# Side-chain swaps in a minibinder against uroporphyrinogen III decarboxylase

The surface covered on this Bacillales uroporphyrinogen III decarboxylase takes in a strand edge, neighbouring loops and the flanks of helices. A 67-residue minibinder pairs its fifth strand with that edge and lays its first helix nearby. All structures and binding outcomes here come from computation, not from measurement.

Target: MKQHGFALMNHLVDVSVKYVTAQVDAGAELIQIFDSWVGALNVEDYRRYIKPHMIRLISEVKEKHDVPVILFGVGASHLINEWNDLPIDVLGLDWRTSINQAQQLGVTKTLQGNLDPSILLAPWNVIEERLKPILDQGMENGKHIFNLGHGVFPEVQPETLRKVSEFVHTYTQR

Starting binder: MSRAEEVLRELAEDGNYIVYQNEDGEYVVFAGDKTFVLEPDEEDDNVRPAVAVTSDGREIYFVILEL

Each variant is compared with the baseline, the best design so far. Swapped residues are always the binder's.

## Leu8→Trp/Leu67→Val

Under these swaps, predicted affinity goes down. Leu8, in the first helix, packs on target Pro68, Asp89 and Val90, while terminal Leu67 rests on target Ile33, Asp35 and Met54. Tryptophan may be too bulky or valine too short, but the variant has no reliable pose to check.

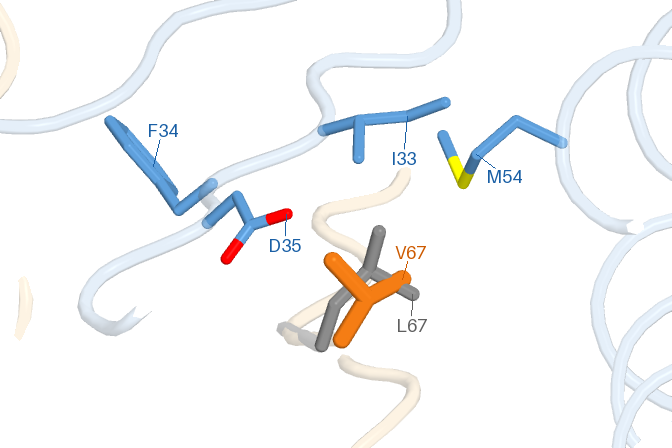
Leu67→Val near target Ile33, Phe34, Asp35 and Met54, with the old side chain gray, the new one orange and target residues blue. Throughout, dashed lines are the polar contacts of just the one model drawn; the text counts only contacts that most of the models share.

## Ile18→Glu

This variant has lower predicted affinity than the baseline. Loop residue Ile18 packs on target Leu148, and a carboxylate is probably costly against that greasy side chain. The glutamate's own contacts are unknown because the modelled complex is uncertain.

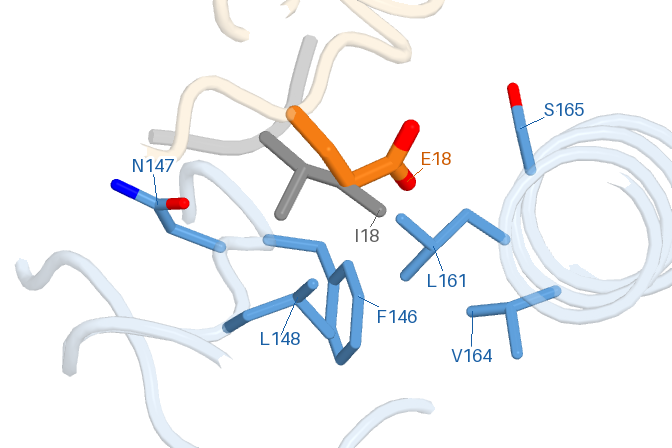
Ile18→Glu amid target Phe146, Asn147, Leu148, Leu161, Val164 and Ser165.

## Arg3→Leu/Tyr61→Leu

With both leucines installed, the binder is predicted to be inferior. Helical Arg3 makes a backbone hydrogen bond to target Asp66. Tyr61, on the fifth strand, packs on target Gly27 and pairs backbones with Glu29. Leucine could keep those backbone bonds in principle, and without a trustworthy pose the cause stays open.

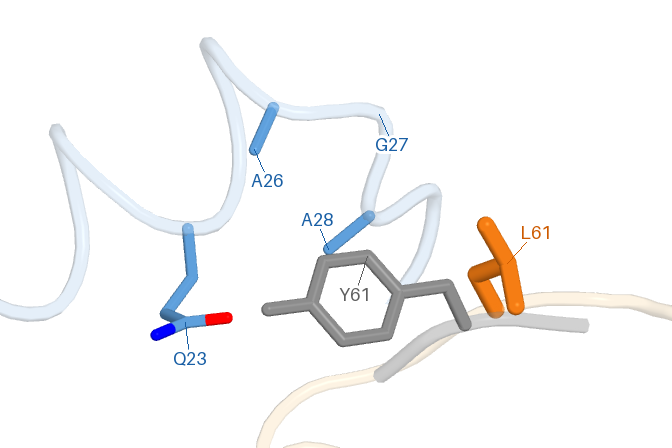
Tyr61→Leu beside target Gln23, Ala26, Gly27 and Ala28.

## Val7→Ala/Leu11→Glu

Think of this pair as a large downgrade to predicted binding. From the first helix, Val7 covers target Pro68, and Leu11 covers Leu30 and Ile145. No dependable pose emerges, but shrinking one side chain and charging the other plausibly spoils a hydrophobic patch.

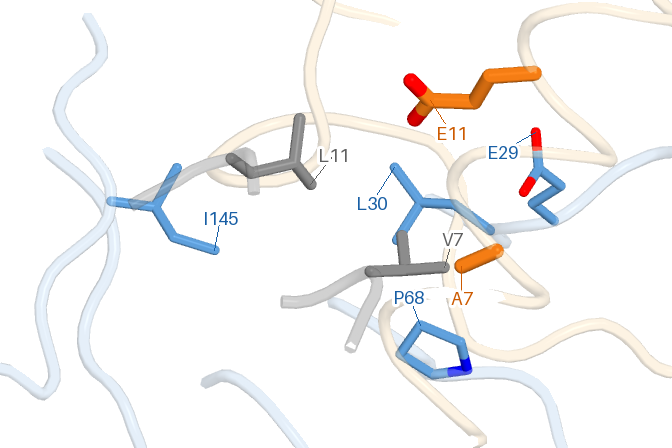
Val7→Ala/Leu11→Glu laid onto the earlier design's pose, with target Glu29, Leu30, Pro68 and Ile145.

## Asn46→Arg

Should Asn46→Arg be adopted, the target is expected to be held more tightly. The loop asparagine has no consistent target contact, whereas the longer arginine just grazes target Leu12 and Ser16. Binder Leu65 meanwhile loses target Leu57. Extra reach may help, though such light contact is a thin explanation. Arg46 joins the baseline.

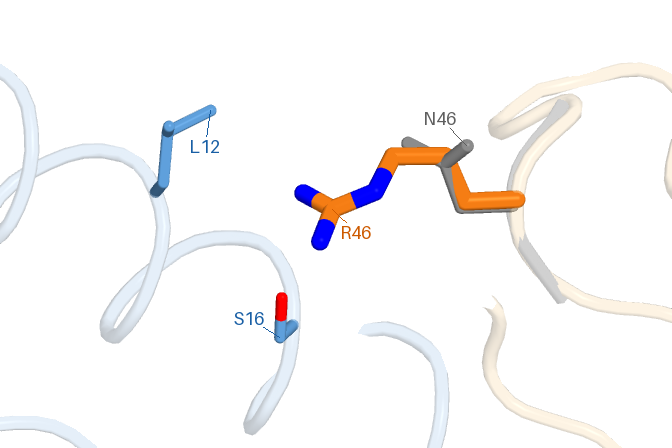
Asn46→Arg with target Leu12 and Ser16.

## Leu8→Tyr/Asp44→Glu

Here modelled binding suffers badly. Loop position 44 packs on target Tyr19 with either acid, but Tyr8 trades leucine's contacts with target Pro68 and Asp89 for Ile145. Binder Arg3 also loses a salt bridge to target Glu29, and binder Ala4 leaves Asp66 and Val67. The ring may be displacing the helix, although neither swap is tested alone.

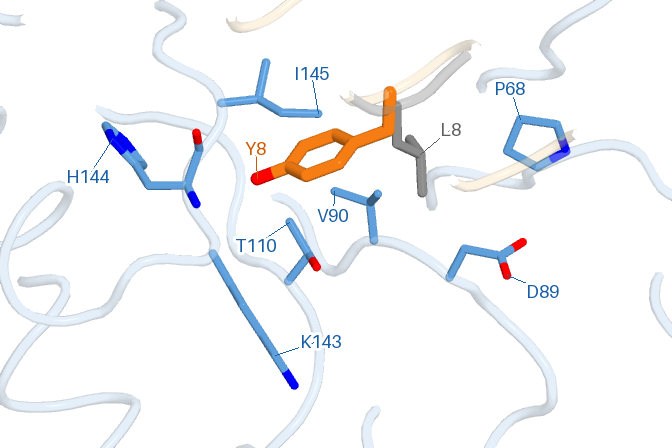
Leu8→Tyr among target Pro68, Asp89, Val90, Thr110, Lys143, His144 and Ile145.

## Asp33→Pro

Under Asp33→Pro, computed affinity drops. The loop aspartate brushes target Arg162, while proline makes no lasting contact. Losing a charge near that arginine, or stiffening the loop, may outweigh the new packing of binder Ile18 on target Phe146 and Val164.

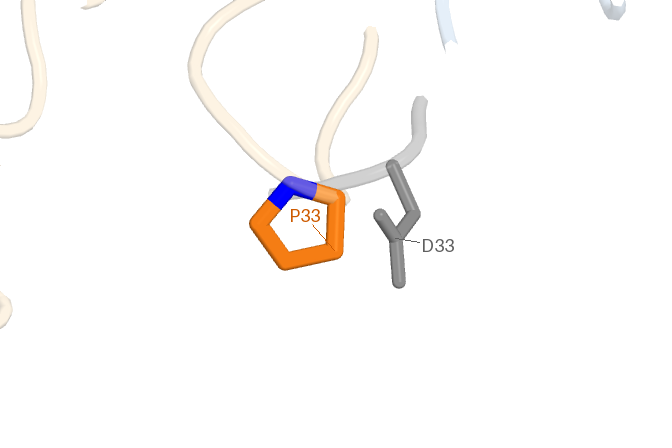
Asp33→Pro, with the old binder laid onto the new pose and no target residue close enough to draw.

## Tyr27→Glu/Ile60→Pro

Predicted affinity is far lower than the baseline's. Tyr27, on the second strand, packs on target Phe34, and Ile60, on the fifth, packs on Glu29. Glutamate gives up an aromatic contact, and proline removes a backbone NH from the pairing strand. Either could be responsible, and the variant cannot be placed with confidence.

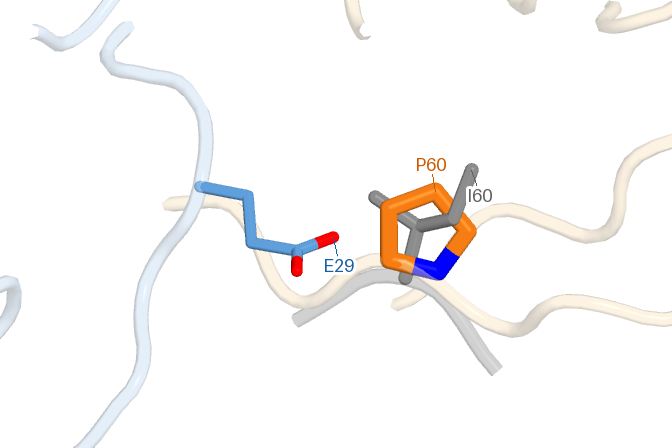
Ile60→Pro next to target Glu29.

## Tyr61→His/Leu67→Ile

With these installed, the binder is predicted to be roughly equivalent. His61 keeps the backbone pairing with target Glu29 but drops tyrosine's hydrogen bond to Gln23 and packing on Gly27 and Ala28. Ile67 reproduces leucine's contacts, including the backbone bond to target Phe34. Intact strand pairing may explain the tolerance. The baseline stays as it is.

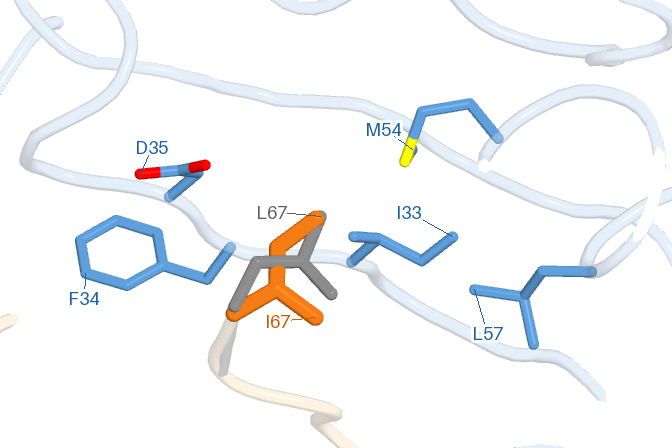
Leu67→Ile with target Ile33, Phe34, Asp35, Met54 and Leu57.

## Val63→Thr

Count this as a downgrade to predicted binding. Val63, midway along the pairing strand, packs on target Gln23, Ala28 and Ile31. Threonine keeps the backbone bonds to target Leu30 and Gln32 but loses Ala28, and binder Ile64 stops packing on Gln32. Despite new contacts elsewhere, a hydroxyl seems to suit this largely nonpolar spot less than a methyl does.

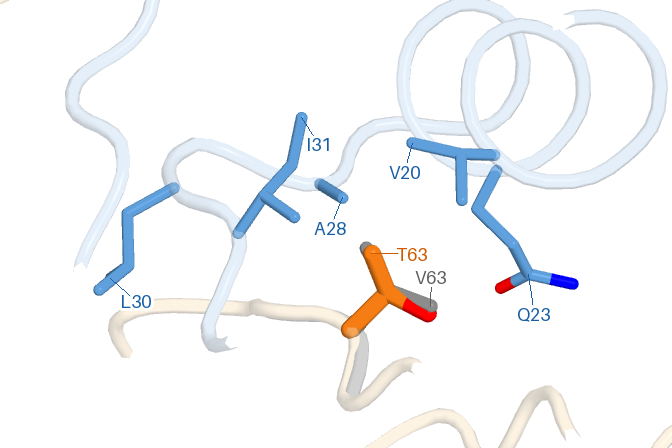
Val63→Thr among target Val20, Gln23, Ala28, Leu30 and Ile31.

## Leu11→Met

With methionine, the target should be held about as tightly, according to the prediction. Baseline Leu11 packs on target Leu30, and Met11 reaches Ile145 as well. A flexible hydrophobic side chain apparently serves equally well, and the swap is not kept.

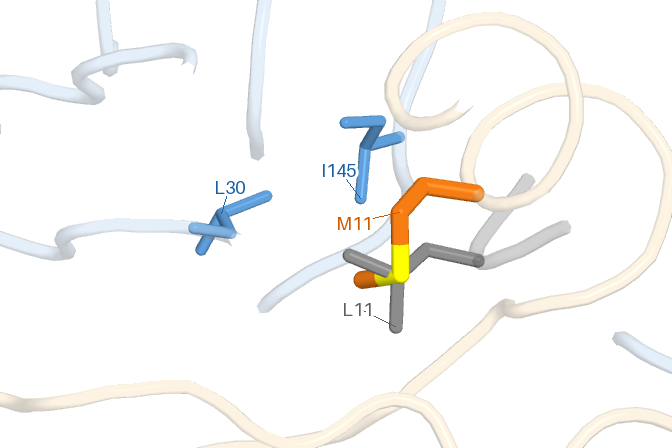
Leu11→Met against target Leu30 and Ile145.

## Gln21→Ile

Modelled binding is essentially unaffected. Gln21, on the first strand, only skims target Ser36, Gly151 and Val152. Isoleucine packs on target Phe34 instead, while binder Ile64 loses its packing on Gln32. These changes may cancel, and glutamine stays.

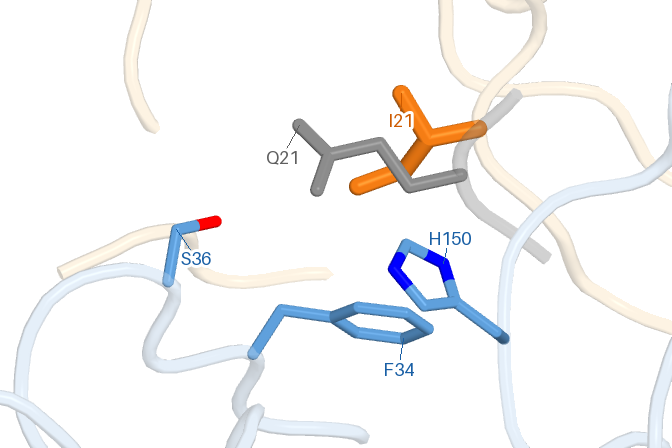
Gln21→Ile near target Phe34, Ser36 and His150.

## Arg58→Ala/Tyr61→Phe

Under these fifth-strand swaps, expected affinity falls. Ala58 cannot make arginine's salt bridge to target Glu29. Phe61 keeps target Gly27 and the backbone pairing but loses Gln23 and Ala28. Binder Arg3 and Ile60 also lose their contacts with target Asp66 and Glu29, respectively. Since the His61 variant tolerates similar losses at position 61, the salt bridge is the likelier cause, though it is not isolated.

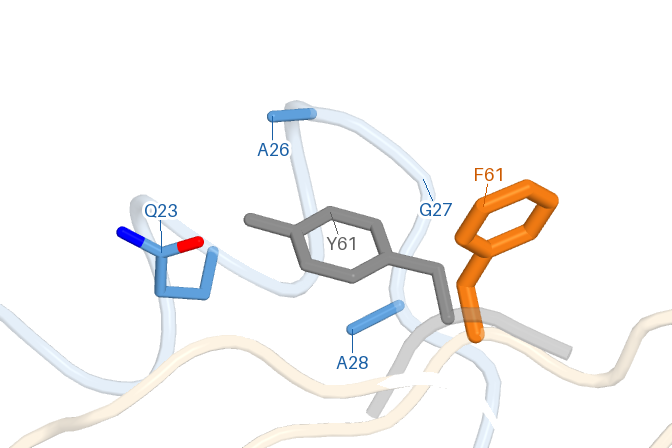
Tyr61→Phe beside target Gln23, Ala26, Gly27 and Ala28.

## Gly15→Lys

This variant's predicted affinity is much higher than the baseline's. Gly15, in the loop after the first helix, makes no steady contact. Lysine hydrogen-bonds to the backbone of target His144 and packs on Val168 and Thr172, which suits a long aliphatic stem with a polar tip.

The loop may also seat better, since binder Tyr17 gains target Ile145 and binder Ile18 gains Phe146. Binder Phe30 adds packing on target Ser165. Lys15 is carried forward.

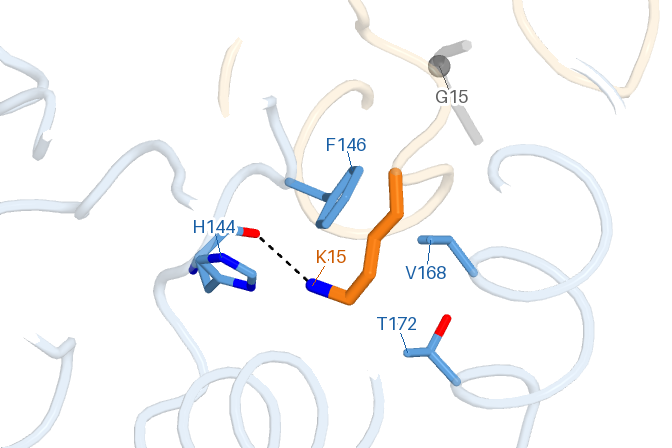
Gly15→Lys with target His144, Phe146, Val168 and Thr172, the old binder laid onto the new pose.

## Phe30→Asp/Glu66→Gly

With this pair installed, the binder is predicted to be far inferior. Phe30, on the second strand, lies across target Leu161, Arg162 and Ser165, which aspartate hardly reaches. Position 66 only grazes target Phe34 before and after. Binder Asn16 and Tyr17 also lose hydrogen bonds to target Ser165 and Gln32, respectively. The missing ring is the obvious suspect, but glycine could also loosen the fifth strand.

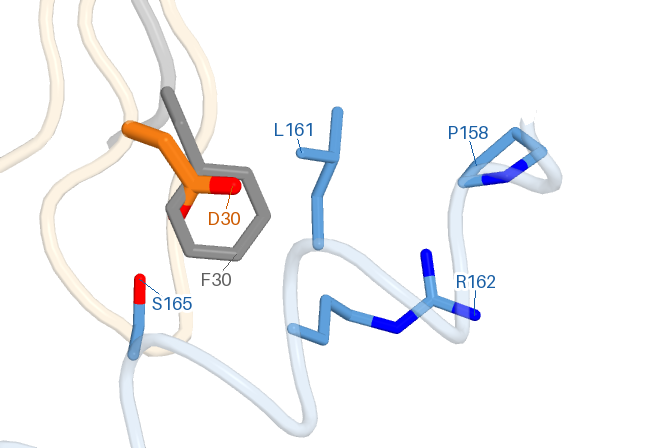
Phe30→Asp facing target Pro158, Leu161, Arg162 and Ser165.

## Ala12→Leu/Tyr61→Arg

Think of these as an upgrade to predicted binding. Helical Ala12 scarcely reaches target His144 and Ile145, whereas leucine packs on both and on Lys143. Tyr61 offers only backbone pairing with target Glu29 in this baseline. Arginine keeps that, packs on Gly27 and hydrogen-bonds to the Ala26 backbone.

Elsewhere, binder Leu8 leaves target Pro68 and Asp89, and binder Glu23 shifts from target Pro154 to Gly151. Both swaps add contacts, so the credit cannot be divided, and both are kept.

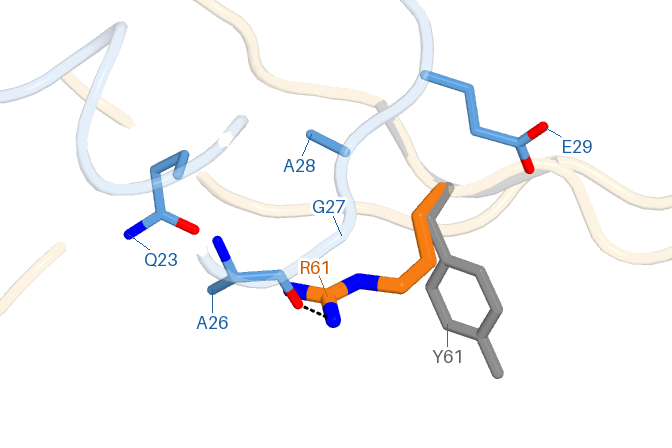
Tyr61→Arg with target Gln23, Ala26, Gly27, Ala28 and Glu29.

## What the target wants

The best design carries Ala12→Leu/Gly15→Lys/Asn46→Arg/Tyr61→Arg. It is predicted to bind far better than the start, with a confidently modelled interface.

Final binder: MSRAEEVLRELLEDKNYIVYQNEDGEYVVFAGDKTFVLEPDEEDDRVRPAVAVTSDGREIRFVILEL

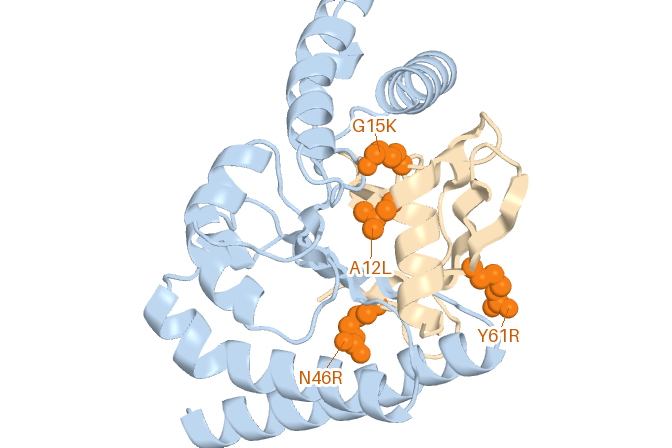
The final complex, with the target pale blue, the binder pale orange and side chains that differ from the start as orange spheres.

The predictions favor a binder whose residues 61, 63, 65 and 67 pair backbones with the target from Glu29 to Phe34, with valine at 63 and leucine or isoleucine at 67. They favor hydrophobic side chains at binder 11 and 18, against target Leu30 and Leu148. On evidence from paired swaps, they also favor keeping Val7, the rings at 27 and 30, and Arg58 opposite target Glu29.

The predicted gains come from longer side chains reaching unused surface. Lys15 at the target's His144 backbone is the clearest case, followed by Arg46 near target Ser16 and the combination of Leu12 and Arg61.

The models argue against glutamate at binder 18, threonine at 63 and proline at 33. With less certainty, because these come paired with other swaps, they also discourage aromatic bulk at 8, acids at 11, 27 or 30, and proline or glycine in the pairing strand.